# Minibinder swaps against sorbitol dehydrogenase

The target is sorbitol dehydrogenase from Ecdysozoa.

Target sequence: MSVDNLAAVLHGVNDLRLEQVKVPTPTKGQLLIRVHTVGICGSDVHYWTHGAIGNFVVKQPMIVGHETSGTVEQVGEGVENFKIGDRVALEPGLPCKGCHQCKIGRYNLCPSMKFFATPPVDGTLTRFVVHDADFCFKKVLFV

Starting binder: GSEELAEFIRRMIELAILLAQGGDPNAKVTMRIRFDPDELTLYVTVESDDGRKVSVDITVDPDEPDHATVHFNN

Predicted complex (target, then binder):
């Protein structure tokens, strides 16, 4: 049985498509997340209608969407404190974790920061994404 | 703004129709749309005569009317 990974993929100005993409495989330190909800805001729409925001230009197909919640589908190597079925929210930025700002805990100021749905980085409006476990946060709905 | 978000939502619905049609724009589909005012959620289901089904839930935020969340159903 093929795994369904429906995604909203922007191919260019005014060229948004719903299509199947490959289910990603979590690497060391990552989680595979089954996506439940995805936030869409003005930046996603602007990429759709204009193809760029400032110097961030959509030059290749890109999944849109950035504010994400879901459940852990698979736990990558070396990840502790998460299990399959955990409900999580995803921080949309992924800092390098090695620069001065990251070392002092101010990773929002990381000069090498990557963000969901910011070219060339894919967003999360798809059924499955991978993300660094350090930037996935458990939701507080334990029995 | 909110007009641009509405255009995005309309495009998502159009794409759900096309996906349910299997890429044939002449294929017949049935679309059901329900809005739940308590959840502020638009439930869209598109189904073809041969059983292809696409379902998308779109929730708006009353405090951020230019923001929406999307859930792909089965």
């Amino acid at each position: 049985m093929s795994v369904d990974n429906l995604a909203a993929v922007l191919h260019g100005v005014n060229d948004l498509r719903l299509e199947q993409v490959k289910v990603p495989t979590p690497t060391k330190g990552q989680l595979l997340i089954r996506v439940h909800t995805v936030g869409i805001c003005g930046s996603d729409v602007h990429y759709w209608t204009h193809g760029a925001i400032g110097n961030f230009v959509v030059k290749q197909p890109m999944i849109v969407g950035h504010e994400t919640s879901g459940t852990v589908e698979q736990v990558g190597e070396g990840v502790e404190n998460f299990k399959i079925g955990d409900r999580v929210a995803l921080e949309p930025g992924l800092p390098c974790k090695g620069c001065h700002q990251c070392k002092i805990g101010r990773y929002n100021l990381c000069p090498s920061m990557k963000f969901f749905a910011t070219p060339p980085v894919d967003g999360t409006l798809t059924r499955f994404v991978v993300h660094d476990a350090d930037f996935c946060f458990k939701k507080v709905l334990f029995v | 703004g909110s007009e641009e978000l509405a255009e995005f939502i309309r495009r998502m619905i159009e794409l759900a129709i096309l996906l349910a049609q299997g890429g044939d724009p002449n294929a017949k589909v049935t679309m059901r749309i329900r809005f739940d005012p308590d959840e502020l959620t638009l439930y869209v289901t598109v189904e073809s005569d041969d059983g292809r089904k696409v379902s998308v839930d779109i929730t708006v935020d009353p405090d951020e009317p230019d923001h929406a969340t999307v859930h792909f159903n089965n």

All structures and outcomes here are computed rather than measured, with each effect judged by comparing predicted interfaces.

## Helix 1, strand 4 and the loop before it

Trial 1 makes two swaps in the starting binder, which is the first template: L to I at position 15 and A to H at position 68. Versus the template, this variant is probably the weaker binder. In the template, L15 in helix 1 rests against target L16, R17 and L18, while A68 in strand 4 shares a backbone hydrogen bond with target I40. The variant cannot be placed reliably, so its contacts are unknown. Isoleucine may fit the helix less well, or histidine may crowd the strand pairing.

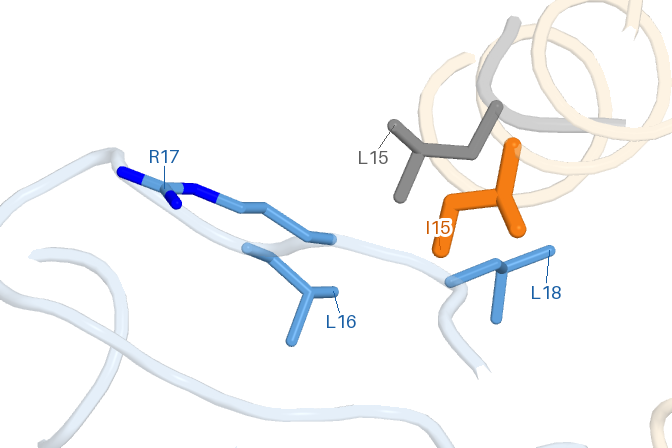
L to I at position 15, laid onto the template's pose, with the old side chain gray, the new one orange and target L16, R17 and L18 blue. The close-ups each come from a single predicted structure, whose polar contacts are dashed; some don't hold up in repeat predictions, and the text doesn't count them.

Trial 2 combines L to V at position 15 with D to E at position 66, giving a weaker predicted hit than the template. Binder D66 sits in a loop and only grazes target I40, C41 and G42. Again the variant has no dependable pose. Valine and isoleucine both branch next to the backbone, which helices tend to disfavor, so leucine may suit position 15 better, although neither swap is tested alone.

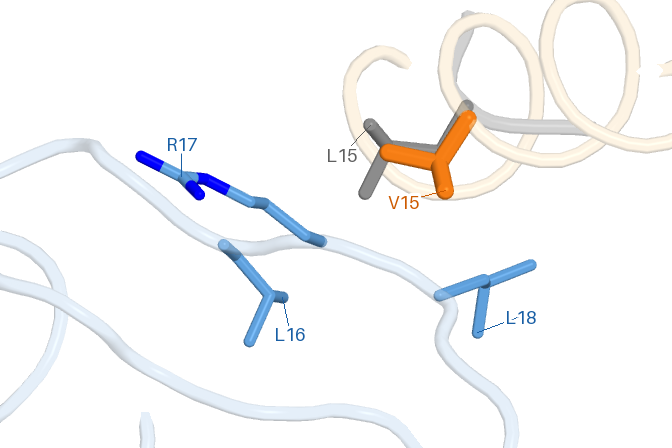
L to V at position 15, with target L16, R17 and L18.

Trial 3 swaps S to A at position 55 and D to F at position 66, and the binder is predicted to be far tighter than the template. Position 55, in strand 3, has no stable contact with the target as either residue. Where D66 only skimmed the surface, F66 forms a backbone-to-backbone hydrogen bond with target G42.

The pose also shifts. Binder F8 leaves target L16 and I40 for C41 and G42, binder R11 gains a hydrogen bond to target N14, and binder E7 comes away from target W48. The new bond at position 66 does not involve the ring, so phenylalanine may act indirectly, perhaps by replacing a charge that is costly to bury and letting the loop settle closer. A contribution from A55 cannot be excluded. Both swaps carry forward into the new template.

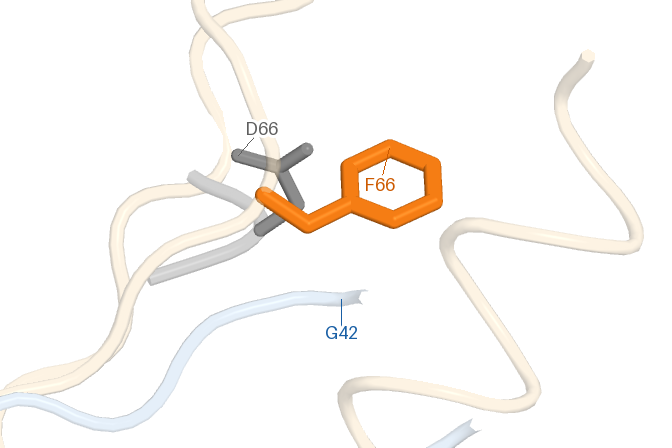
D to F at position 66, with target G42.

## The helix and strand contacts and their surroundings

Trial 4 swaps A to E at position 6 and A to R at position 27. The thing to know about this pair is that it leaves the predicted interaction about where it was. Position 6 in helix 1 and position 27 in a loop make no lasting contact with the target before or after, which probably explains why they accept charges. The template stays as it is.

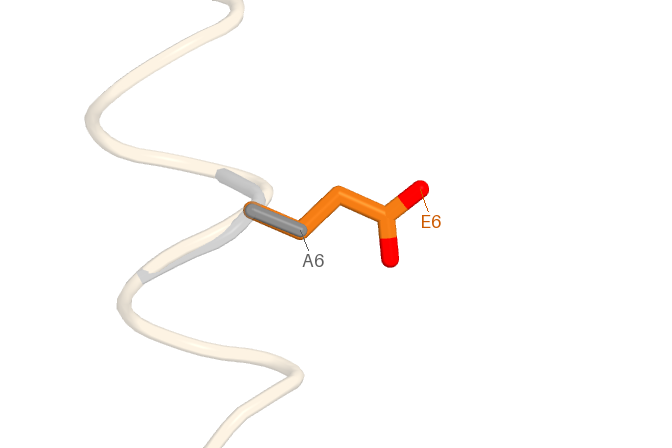
A to E at position 6, with no target residue near enough to draw.

Trial 5, L to M at position 18 with T to V at position 69, is likely a wash. Binder L18 in helix 1 touches the target's own L18, and the longer, more flexible methionine reaches target L16 too. In strand 4, binder T69 lies against target T37, whereas valine only brushes T37, V38 and G39. The two changes could be individually minor or could cancel, and neither is kept.

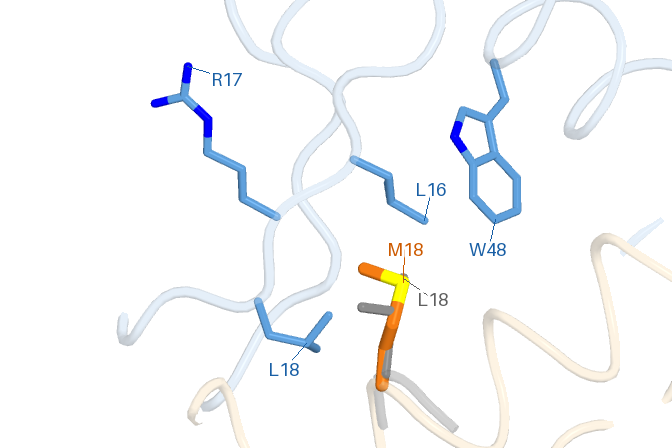
L to M at position 18, with target L16, R17, L18 and W48.

Trial 6 swaps M to V at position 31 and T to N at position 59. Versus the template, the variant is probably an equally good binder. These positions lie in strands 1 and 3, and neither engages the target with its old or new side chain, so the interface has little to gain or lose.

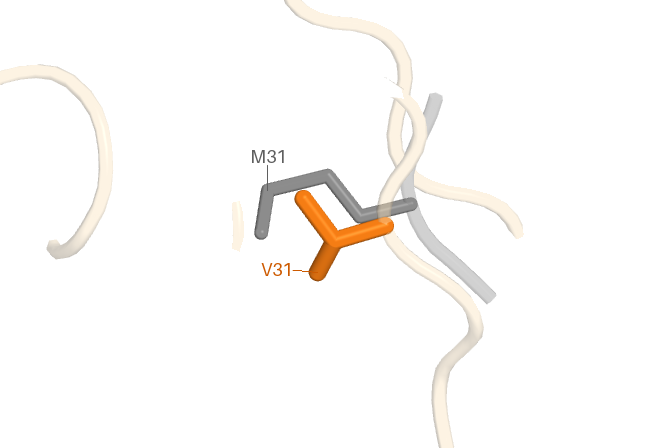
M to V at position 31, with no target residue in drawing range.

Trial 7 pairs T to N at position 69 with N to E at position 73, for a predicted hit comparable to the template. Binder N69 sits against target T37 as threonine does. In the loop after strand 4, E73 gives up the faint contact that N73 has with target H36 and R127. Nearby, binder H71 gains a hydrogen bond to target T37, while binder F72 loses its packing against target T126, a trade that may even out.

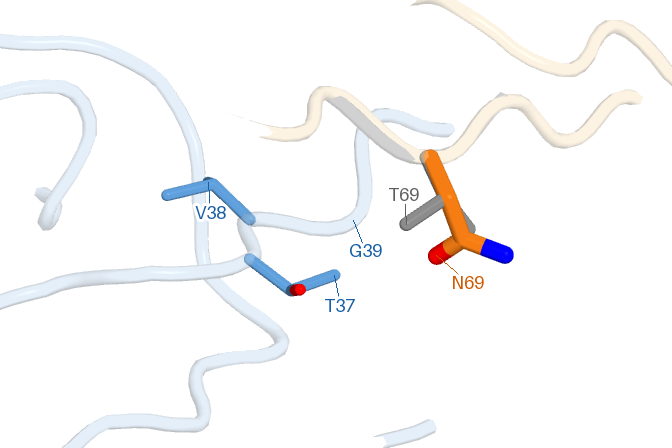
T to N at position 69, with target T37, V38 and G39.

Trial 8 swaps L to W at position 18 and L to E at position 19, and the binder is expected to be far looser than the template. Both template leucines lean on target L18, and binder L19 also meets target L125. The variant yields no trustworthy pose. Glutamate would bring a charge onto this hydrophobic patch, and tryptophan may be too bulky for it, but the loss cannot be pinned on either swap.

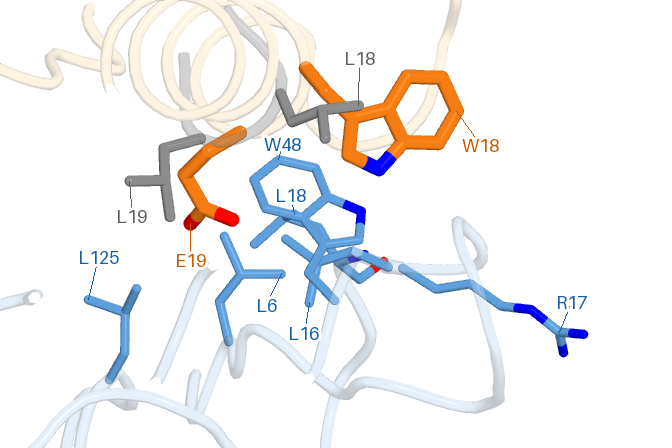
L to W at position 18 and L to E at position 19, laid onto the template's pose, with target L6, L16, R17, L18, W48 and L125.

Trial 9 tests T to N at position 59 alone, and the swap leaves the modelled interaction essentially unchanged. Neither side chain holds on to the target. Binder T69 loses its contact with target T37 at no evident cost, which suggests that this contact matters little.

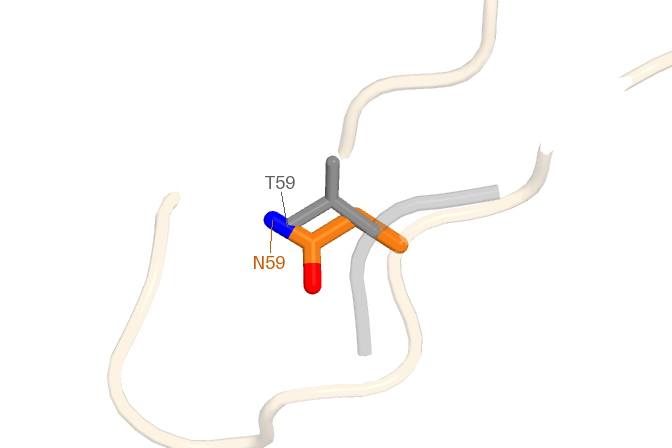
T to N at position 59, with no target residue close enough to show.

## Hydrophobic contacts of helix 1 and the loop at position 66

Trial 10, F to I at position 8 with F to M at position 66, is likely a large setback. Binder F8 spans target C41, G42 and V45, but the smaller isoleucine keeps only V45. Binder M66 touches target C41, and the backbone hydrogen bond from this position to target G42 is gone. Broad aromatic rings may seat the binder on this stretch better than aliphatic chains do, though the trial does not show which ring matters more.

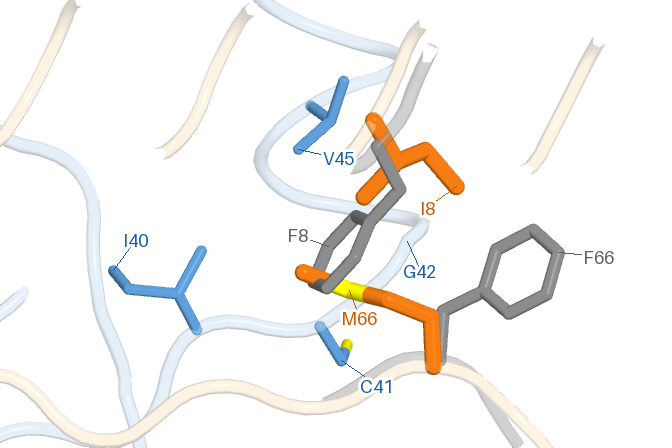
F to I at position 8 and F to M at position 66, with target I40, C41, G42 and V45.

Trial 11 swaps L to V at position 18. Versus the template, this variant is predicted to be the weaker binder. Valine still touches target L18, so the contacts alone do not explain the drop. Its shorter reach or lower preference for helices may be responsible, and either would fit the tolerance of methionine here in trial 5.

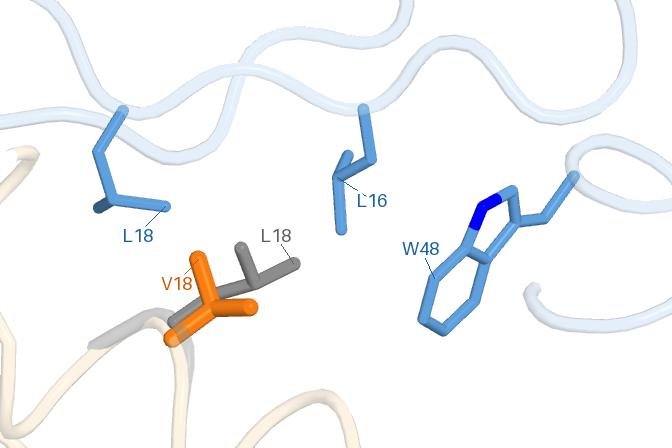
L to V at position 18, with target L16, L18 and W48.

Trial 12 makes L to M at position 18 on its own, and the computed result is a hit comparable to the template. Methionine again keeps target L18 and adds target L16. The cost of ordering a flexible side chain may offset that extra contact. Leucine stays.

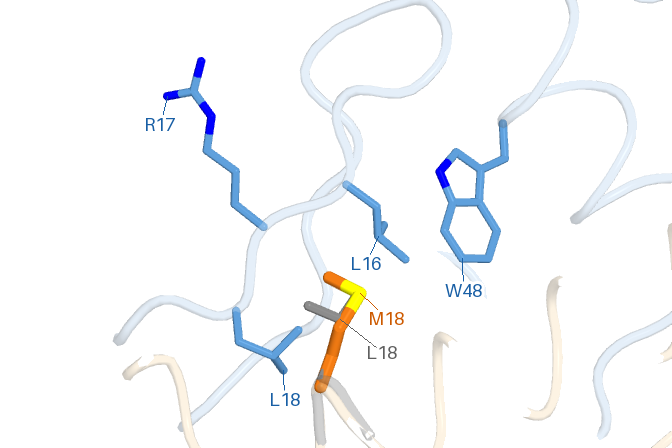
L to M at position 18, beside target L16, R17, L18 and W48.

## Strand 4 and the binder's tail

Trial 13 isolates T to V at position 69, and the binder is likely on par with the template. This time valine rests against target T37, just as threonine does. The two have similar shapes but only threonine has a hydroxyl, so that group appears dispensable here.

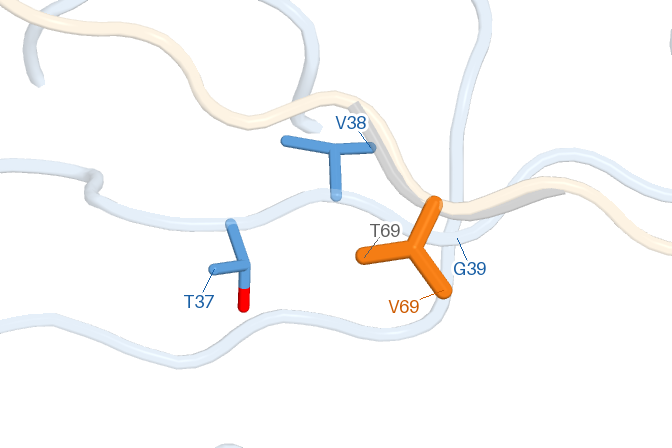
T to V at position 69, with target T37, V38 and G39.

Trial 14 swaps N to L at position 73. The thing to know about this swap is that it strengthens the predicted interaction with the target. Binder N73 has only glancing contact with target H36 and R127, and leucine makes no persistent contact at all. The gains lie elsewhere: binder R52 in strand 3 forms a salt bridge with target D4, and binder N74 makes a backbone hydrogen bond to target R127. Leucine may change how the tail sits and so bring these partners together. The variant becomes the template.

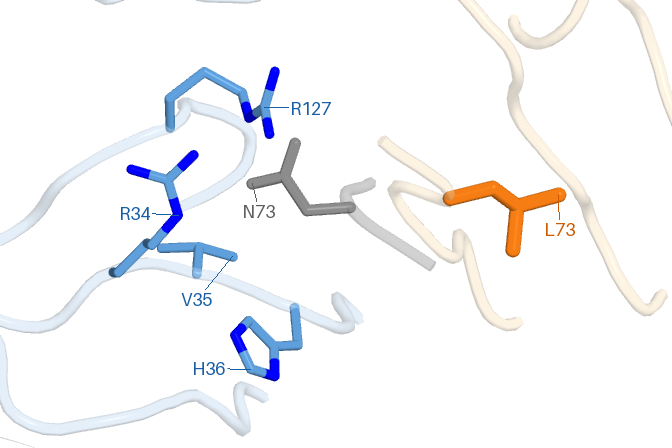
N to L at position 73, with target R34, V35, H36 and R127.

## Helix 1 at the target's leucine patch

Trial 15, L to M at position 18 with T to V at position 69 on the new template, is likely a wash. Binder M18 touches target L16 as well as L18. Binder V69 settles against target T37, where this template's threonine only skirts T37, V38 and G39. The added packing brings no clear predicted benefit, and neither swap is retained.

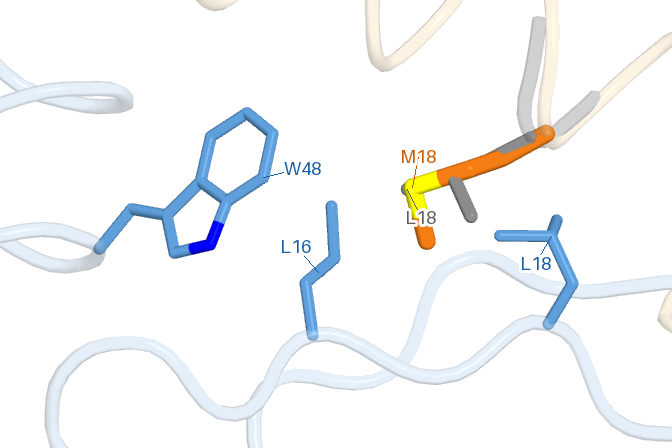
L to M at position 18 in the paired variant, with target L16, L18 and W48.

Trial 16 makes L to M at position 18 alone. Versus the template, the variant is probably an equally good binder. Methionine once more extends the contact from target L18 to L16, and the two side chains appear interchangeable at this spot. The template keeps leucine.

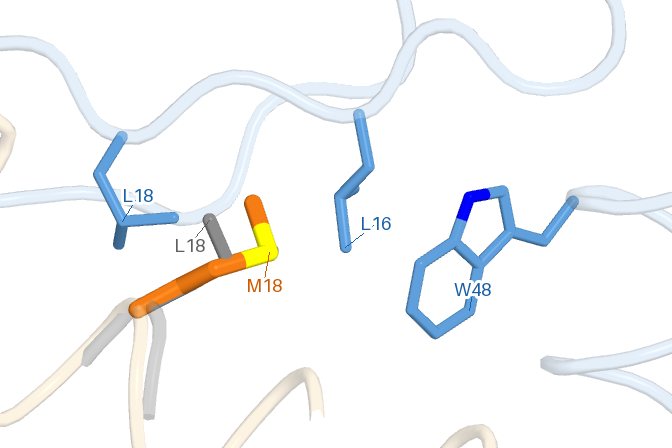
L to M at position 18 as a single swap, with target L16, L18 and W48.

## The whole interface

The best design comes from trial 14 and is predicted to bind far better than the start. It carries S to A at position 55, D to F at position 66 and N to L at position 73.

Final binder: GSEELAEFIRRMIELAILLAQGGDPNAKVTMRIRFDPDELTLYVTVESDDGRKVAVDITVDPDEPFHATVHFLN

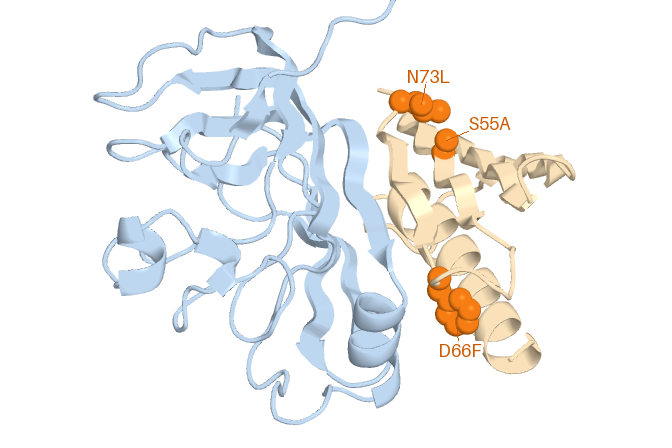
The final complex, with the target pale blue, the binder pale orange and the side chains that differ from the start as orange spheres.

The predictions favor a binder that pairs its backbone with the target stretch from H36 to G42. In the confidently modelled final interface, binder F66, A68, V70 and F72 hydrogen bond to the backbone of target G42, I40, V38 and H36, respectively. Hydrophobic side chains support the pairing, with binder V70 on target L125 and binder F72 on target V35, L125, T126 and R127.

Helix 1 supplies the other main surface. The favored design has an aromatic F8 over target C41, G42 and V45, a hydrophobic M12 on target I40, and leucines at positions 15, 18 and 19 covering target L18, I40, W48 and L125. Methionine serves equally well at position 18. Polar links join binder R11 to target N14, binder H67 to target E67 and binder R52 to target D4. Leucine is preferred at position 73, apparently for an indirect effect, while positions 6, 27, 31, 59 and 69 tolerate the swaps tried.

The predictions argue against valine at position 18. On the less certain evidence of paired swaps, they also favor keeping both F8 and F66, and avoiding isoleucine or valine at position 15, histidine at position 68, and tryptophan at position 18 together with glutamate at position 19.